Q: A glutamate sits midway along a largely acidic stretch of helix and loop on our target, a probable transaldolase. The target's sequence is: MKIFLDTANLEEIKTAADWGVIDGVTTNPTLVAKENVPFEKRIKEICEIVKGPVSAEVTALNWNEMIEEAKKLAEIDKHVVIKIPMTKDGLKATKVLSEENIAVNMTLIFSSAQALLAMKAGARYVSPFVGRLDDISSDGMKLIEEIVQIIENYDFRAEIIVASVRHPMHIVHAALIGADIVTVPFKVLQSMFNHPLTDIGIDRFMKDWKDYQNRTK

The starting design, a 71-residue minibinder, is: DLKFTRERLRKVPRRIPYLRRMVAEARAAGDRRRAEFYLVLLLASQANYPKALARYRAAVEAYLRSGGRDP

Predicted structure:
């Protein structure tokens, strides 16, 4: 399974890249807005750090304007993936862009029907949101199960990006299901290191080693 | 292409033991609806495996006919 980082913050991206565990980056307008830098400049900076897919989201609502934005963003770097919301205009833009070999990540997917349409339109990635479904007492992981099976049944070339990840168990469940990719906020990625038994074990080994060193002086 | 069909041939059989376990766990819990859900997925993956194998074999043959270029 590939792990993407869901952020536009360069320090988070540099830190996670140094850990050697991320394969790409996803951004959105909310994440980019927090950084107070020009959008295209930030995307270029991210591409200089990450040697994998970088999602940049169009802000236009009309399919013609989406395509114009998308082509401009795609010129920044070969790794740029155009992120497009799941709408009628988004589907039309995705079809045009995919026919021109511009990779699209369709986002804000909350149902298997939406994912199926996105894949039929030629999306390279589909991004279902699990945490937001869980917030309304819907089973976000069942959605992941359905999309993975649909991709398998029809041999779709699209990859699933499990998005709206809230905790490490979302990541583990996605991996057990066999989802292609997860995109993770930095805080959630950091929390994957934490286990009290690891900390207890390290403390015990360091104590035992120090006691050994003192006995053999 | 050869890379894509090889990847499918690896992935499809990996889900079968997972789906068998999900059916068994749902049945043990008395959750008939969940058991039927996973059983449908299991049967689909079982039917998909020979298709993935056939597609891979066809891709290998096309590769060999092209003199070793990925078609």
């Amino acid at each position: 399974m590939k792990i993407f980082l869901d952020t536009a913050n360069l320090e988070e991206i540099k830190t996670a890249a140094d850990w050697g565990v991320i394969d790409g980056v996803t951004t959105n307008p909310t994440l980019v807005a927090k950084e107070n830098v020009p959008f295209e400049k930030r995307i270029k900076e991210i591409c200089e750090i990450v040697k994998g897919p970088v999602s940049a989201e169009v802000t236009a609502l009309n399919w013609n304007e989406m395509i114009e934005e998308a082509k401009k963003l795609a010129e920044i770097d070969k790794h740029v993936v155009i992120k497009i919301p799941m709408t009628k205009d988004g589907l039309k833009a995705t079809k045009v862009l995919s026919e021109e070999n511009i990779a699209v990540n369709m986002t804000l997917i909350f149902s298997s029907a939406q994912a199926l349409l996105a894949m039929k339109a030629g999306a390279r990635y589909v991004s279902p949101f699990v945490g937001r479904l869980d917030d309304i007492s819907s089973d976000g992981m069942k959605l992941i199960e359905e999309i993975v099976q649909i991709i398998e049944n029809y041999d779709f070339r699209a990859e699933i990006i499990v998005a709206s990840v809230r905790h490490p168990m979302h990541i583990v469940h996605a991996a057990l299901i066999g989802a292609d990719i997860v995109t993770v906020p930095f805080k959630v990625l950091q929390s994957m290191f934490n286990h009290p038994l690891t900390d207890i074990g390290i403390d015990r080994f360091m104590k035992d080693w120090k006691d050994y060193q003192n006995r053999t002086k | 292409d050869l890379k894509f069909t090889r990847e499918r041939l690896r992935k499809v059989p990996r889900r079968i033991p997972y789906l068998r376990r999900m059916v068994a766990e749902a049945r043990a819990a008395g959750d008939r609806r969940r058991a039927e859900f996973y059983l449908v997925l299991l049967l689909a993956s079982q039917a998909n495996y020979p298709k993935a194998l056939a597609r891979y074999r066809a891709a290998v043959e096309a590769y060999l006919r092209s003199g070793g270029r990925d078609p």

How do they meet?

A: Every structure and binding effect here comes from computation, with nothing measured. Both binder helices reach that glutamate, Glu152, and its neighbours. Residues numbered above 100 belong to the target, and the others we discuss belong to the binder.

Q: The first trial makes Phe37→His and Ala44→Met in the binder's second helix. Phe37 lies against Lys142, Glu145 and Glu146, while Ala44 grazes Gln149 and Asn153. What happens?

A: The pair ranks worse than the start and is dropped. Met44 rests on Gln149, but His37 has no lasting contact. The smaller, more polar ring probably covers the carbon stems of those charged side chains less well.

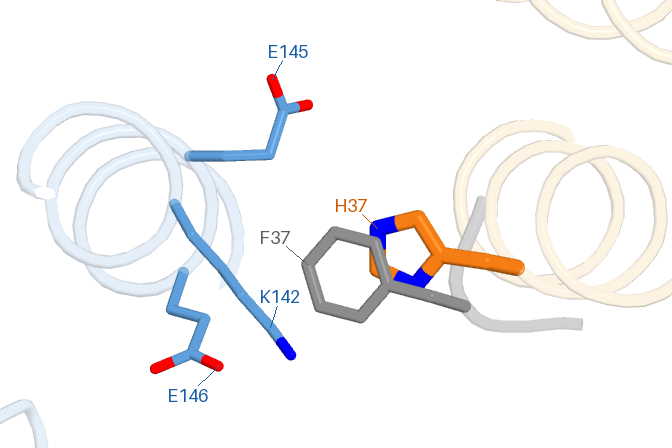
Phe37→His near Lys142, Glu145 and Glu146, with the old side chain gray, the new one orange and target residues blue. Only one of the repeated predictions is pictured each time, with dashes for its possible hydrogen bonds; the text follows the consensus of the predictions, so the two can differ.

Q: What about Ser45→Met with Arg55→Met, further along that helix? Ser45 hydrogen-bonds to Gln149 and Glu152, and Arg55 leans on Asp155.

A: That is a large predicted loss. No reliable bound arrangement emerges, so the new contacts are unknown. Methionine lacks serine's hydroxyl and arginine's charge, and either could matter on this polar surface.

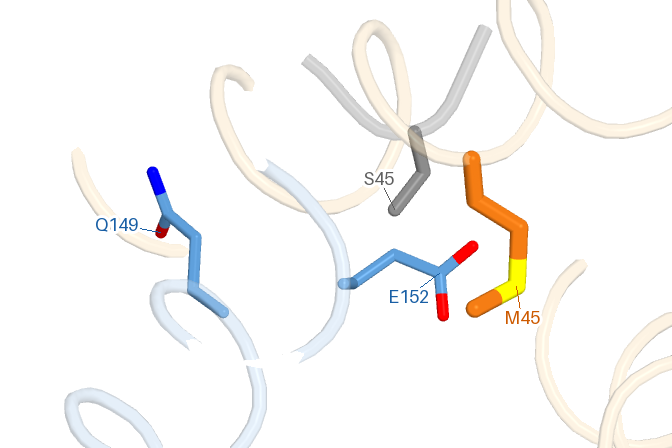
Ser45→Met beside target Gln149 and Glu152.

Q: Lys11, in the first helix, forms a salt bridge with Asp180, and Leu41, in the second, touches Gln149. How do Lys11→Tyr and Leu41→Gln fare?

A: They are predicted to be harmful. Gln41 still meets Gln149, but Tyr11 finds no stable partner. The missing charge pair is the likelier cause, though neither mutation is tried alone.

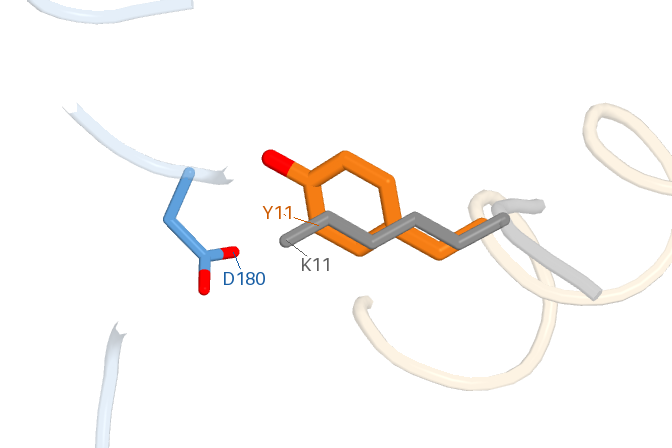
Lys11→Tyr beside target Asp180.

Q: And Leu41→Tyr with Asn48→Thr? Leu41 has its Gln149 contact, while Asn48 lies against Glu152 and hydrogen-bonds to it and Asn153.

A: This design ranks far worse than the start and cannot be placed on the target with confidence. Threonine may be too short to replace the amide's bonds, or tyrosine may crowd Gln149.

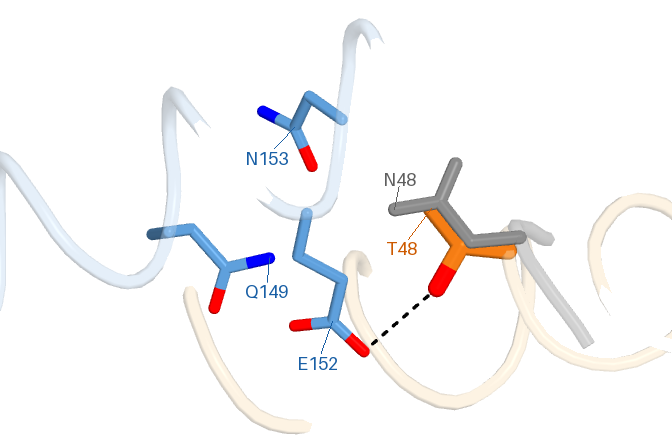
Asn48→Thr near target Gln149, Glu152 and Asn153.

Q: Next come Thr5→Arg and Leu41→Met. Thr5, early in the first helix, has no persistent contact, and Leu41 again starts against Gln149. What is the result?

A: The pair is predicted to bind more tightly and becomes the best design so far. Arg5 forms a salt bridge with Asp155, although it also nears the positive Arg157, and Phe4 loses touch with Asp155. Flexible Met41 spreads across Glu145, Glu146 and Gln149. The added charge pair, the broader packing or both could be responsible.

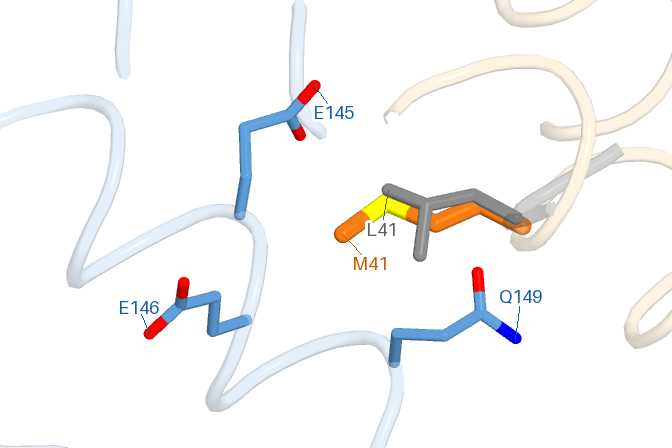
Leu41→Met near target Glu145, Glu146 and Gln149.

Q: From there, what do Pro17→Gly and Met41→Asn do? Pro17 sits in the first helix without a regular target partner, and Met41 covers Glu145, Glu146 and Gln149.

A: They bring a predicted gain, so Gly17 and Asn41 are carried forward with Arg5. Gly17 makes no lasting contact either, and Asn41 touches only Gln149, so the contacts don't explain it. Removing a proline might relieve strain in the helix.

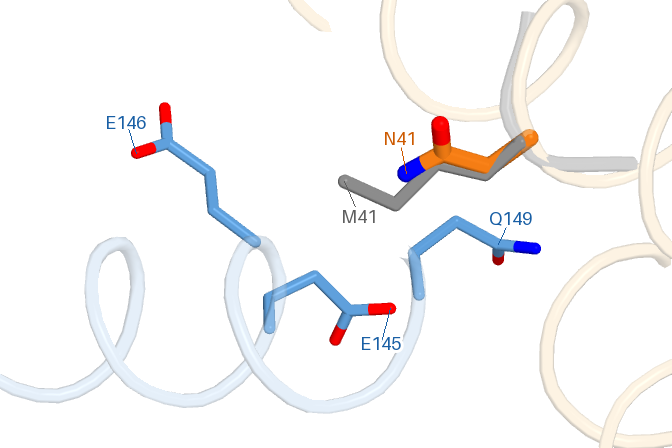
Met41→Asn near target Glu145, Glu146 and Gln149.

Q: Phe4 now rests on Arg157, and Ala44 still skims Gln149 and Asn153. What of Phe4→Gln and Ala44→Tyr?

A: Together they are expected to reduce affinity relative to the best design so far. Tyr44 meets Asn153, Gln4 and Arg8 hydrogen-bond to the backbone of Arg157, and Lys11 to that of Gly178. However, Asp1 loses its salt bridge with Arg157, and Glu7 approaches the likewise negative Glu159. The new bonds apparently fail to offset these changes and the missing ring.

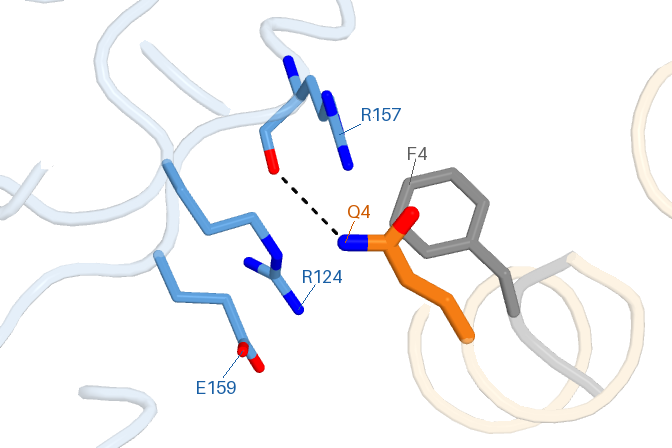
Phe4→Gln near target Arg124, Arg157 and Glu159.

Q: Suppose the mutations are Ser45→Ala and Asn48→Leu, where serine bonds to Gln149 and Glu152, and asparagine to Glu152 and Asn153?

A: Binding is predicted to be much weaker, with no trustworthy model of the complex. The replacements are close to the originals in size but cannot form side-chain hydrogen bonds, which suggests that polar groups matter at one or both positions.

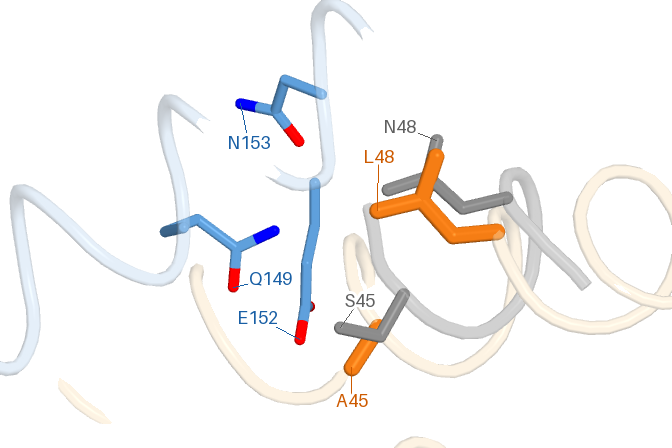
Ser45→Ala and Asn48→Leu near target Gln149, Glu152 and Asn153.

Q: How about Phe37→Trp with Asn41→Met? Phe37 covers Lys142, Glu145 and Glu146, and Asn41 touches Gln149.

A: The pair is predicted to be harmless, ranking about the same, and is not adopted. Trp37 covers the same residues, while Met41 regains Glu145 and Glu146. A larger aromatic ring seems acceptable, though opposing effects could be cancelling.

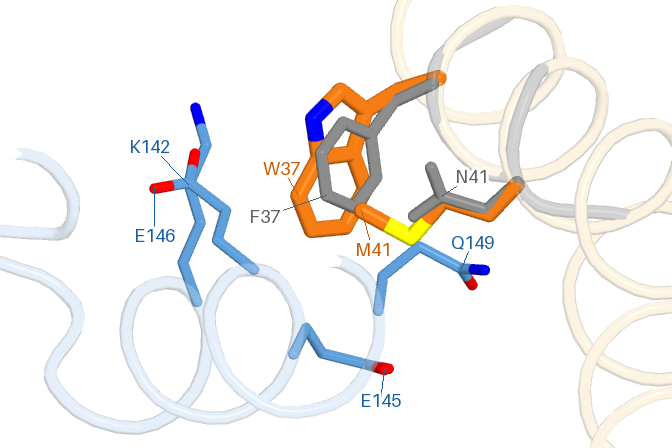
Phe37→Trp and Asn41→Met near target Lys142, Glu145, Glu146 and Gln149.

Q: Arg8, in the first helix, pairs with Asp155 and hydrogen-bonds to the backbone of Phe156. Asn48 bonds to Glu152 and Asn153. What follows from Arg8→Tyr and Asn48→Arg?

A: A large predicted loss follows, and the binder's placement is too uncertain to read contacts from. Tyrosine cannot supply the charge that suits Asp155, and arginine may be too long for position 48.

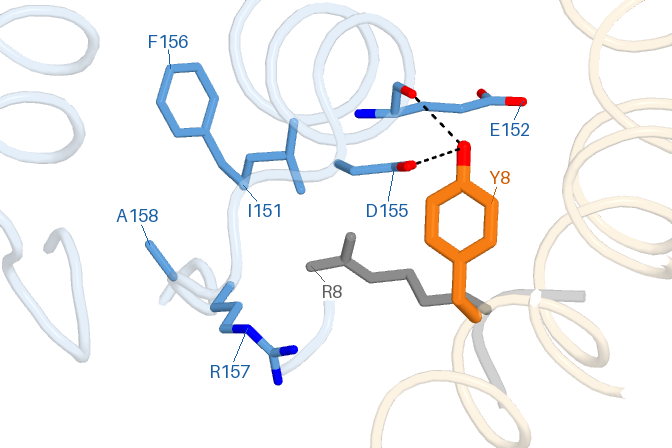
Arg8→Tyr near target Glu152, Asp155, Phe156 and Arg157.

Q: Take Val12→Asn and Ser45→Asp. Val12 presses against Glu152 from the first helix, while Ser45 bonds to it and Gln149 from the second. How does that rank?

A: It ranks far worse, and no dependable complex is modelled. Aspartate would put a negative charge beside Glu152, making repulsion plausible, and replacing valine may remove useful nonpolar contact.

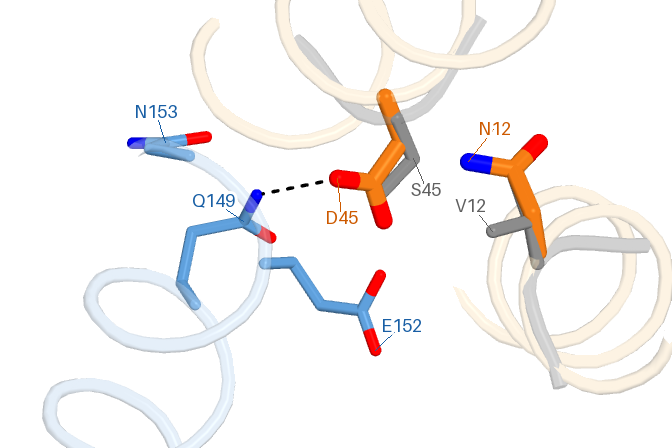
Val12→Asn and Ser45→Asp near target Gln149, Glu152 and Asn153.

Q: What about Arg15→Tyr and Ala44→Ser? From the first helix, Arg15 forms a salt bridge with Glu145, lies on Val148, and hydrogen-bonds to Gln149 and the backbone of Ile177. Ala44 brushes Gln149 and Asn153.

A: This is predicted to be very harmful. Tyr15 meets Val148, Gln149 and Glu152 and keeps the Gln149 bond, while Ser44 bonds to Asn153 and Tyr38 to Glu145. But arginine's links to Glu145 and Ile177 vanish, Phe37 leaves Glu145, and Asn48 loses its Glu152 bond. Arginine's charge and reach are probably hard to replace here.

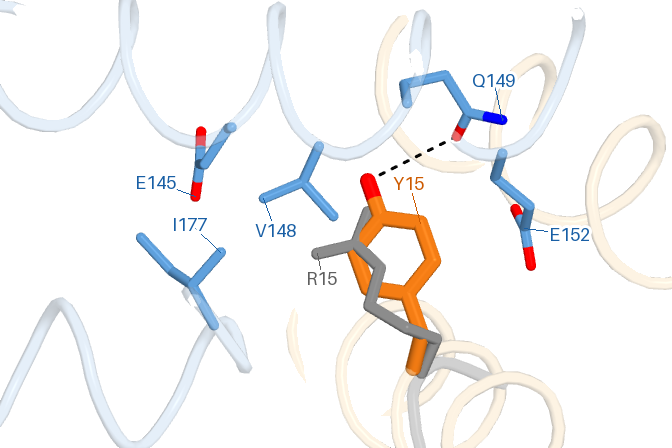
Arg15→Tyr among target Glu145, Val148, Gln149, Glu152 and Ile177.

Q: Phe4 sits against Arg157, and Tyr38, in the second helix, against Glu145. What happens with Phe4→Glu and Tyr38→Asn?

A: The design is predicted to bind more weakly. Despite its opposite charge, Glu4 hardly reaches Arg157, and Asn38 holds no contact. Arg8 gains a bond to the Arg157 backbone, but the Asp1 salt bridge goes. The rings likely offer packing surface that these polar replacements lack.

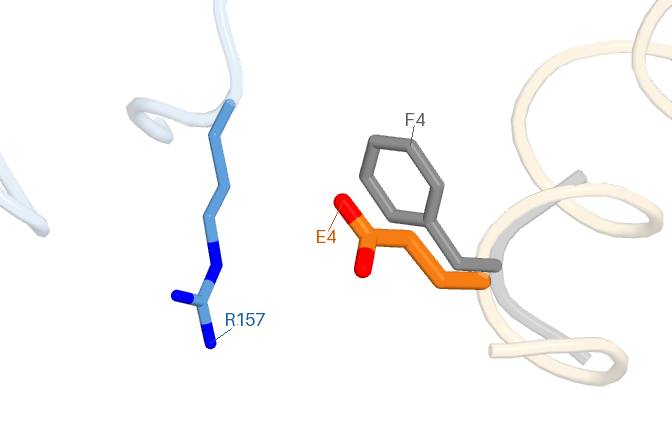
Phe4→Glu beside target Arg157.

Q: And Arg5→Pro with Ala44→Gly? Arg5 pairs with Asp155 close to Arg157, and Ala44 lightly meets Gln149 and Asn153.

A: The result is a predicted loss. Gly44 keeps the same faint contacts, but Pro5 has no regular partner, and Asp1 again loses its bridge to Arg157. The lost salt bridges could explain it, as could the tendency of proline and glycine to destabilize helices.

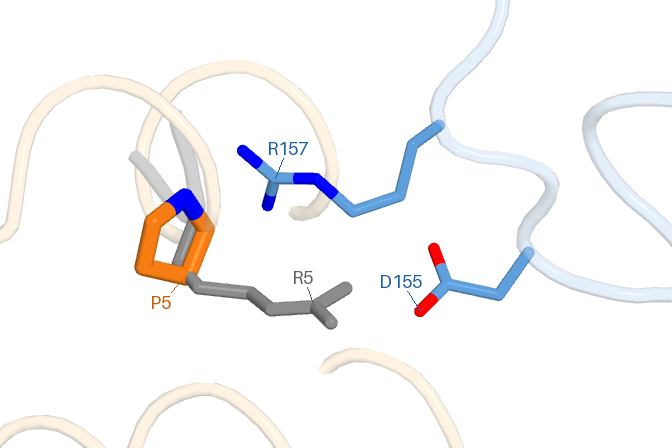
Arg5→Pro near target Asp155 and Arg157.

Q: Consider Lys11→His and Asn48→Arg, with lysine bridging to Asp180 and asparagine bonded to Glu152 and Asn153. What is predicted?

A: They are expected to reduce affinity sharply. His11 only grazes Asp180. Arg48 lies against Glu152 and Asn153 but bonds only to Asn153. Arg15 switches its salt bridge from Glu145 to Glu152, and Phe37 slips off Glu145 and Glu146. Mostly neutral histidine seems a poor substitute for lysine, and the long arginine may shift the interface.

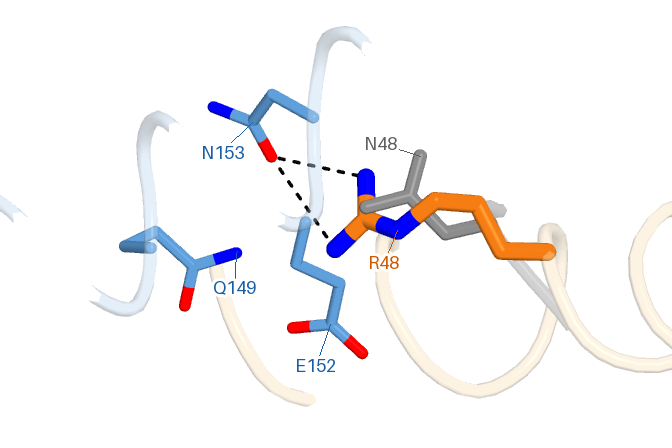
Asn48→Arg near target Gln149, Glu152 and Asn153.

Q: What of Asn41→Phe and Arg55→Glu? Asn41 touches Gln149, and in the best design so far Arg55 both rests on Asp155 and forms a salt bridge with it.

A: The pair ranks far worse. Phe41 spans Glu145, Glu146 and Gln149, while Glu55 sets its negative charge beside Asp155. Arg8 leans on Asp155 and moves its backbone bond from Phe156 to Glu152, Phe37 leaves Glu146, and Asn48 loses its packing against Glu152. Repulsion at position 55 is the likeliest cause, though the bulk of Phe41 may contribute.

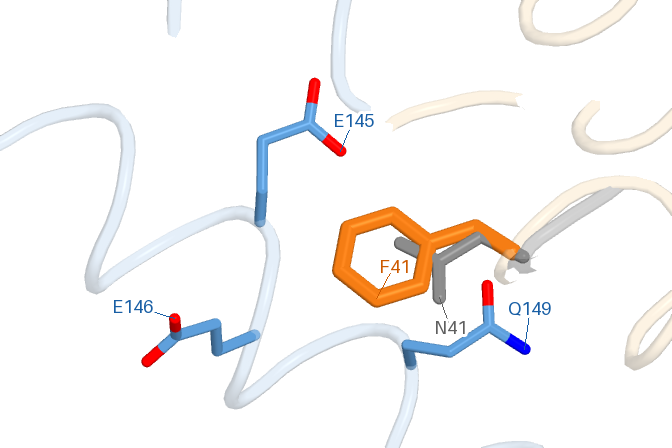
Asn41→Phe near target Glu145, Glu146 and Gln149.

Q: Which design is best overall?

A: The one carrying Thr5→Arg, Pro17→Gly and Leu41→Asn. It ranks far better than the start, and its interface is predicted with confidence. Its sequence is: DLKFRRERLRKVPRRIGYLRRMVAEARAAGDRRRAEFYLVNLLASQANYPKALARYRAAVEAYLRSGGRDP

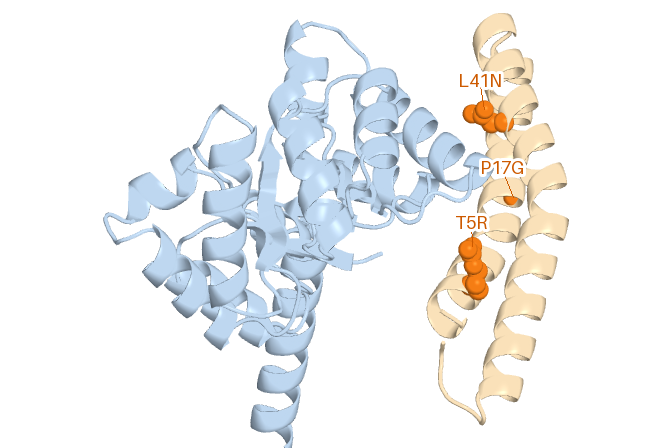
The final complex, with the target pale blue, the binder pale orange and side chains that differ from the start as orange spheres.

Q: So what does this target want from a binder?

A: Because the mutations came in pairs, individual roles are inferred. The predictions favor positive side chains facing the target's acids: Arg5, Arg8 and Arg55 around Asp155, Lys11 at Asp180, and Arg15 at Glu145. They favor compact, neutral hydrogen-bonding groups, Ser45 and Asn48, along Gln149, Glu152 and Asn153, with nonpolar Val12 nearby. Large aromatic rings at positions 4, 37 and 38 appear to suit the stems of charged target residues. Asp1 and Tyr18 also make contacts but are never varied, while position 41 accepts asparagine or methionine.

The predictions argue against acids next to Glu152 or Asp155, removing those positive charges, shrinking the rings, and placing nonpolar or long side chains at positions 45 and 48.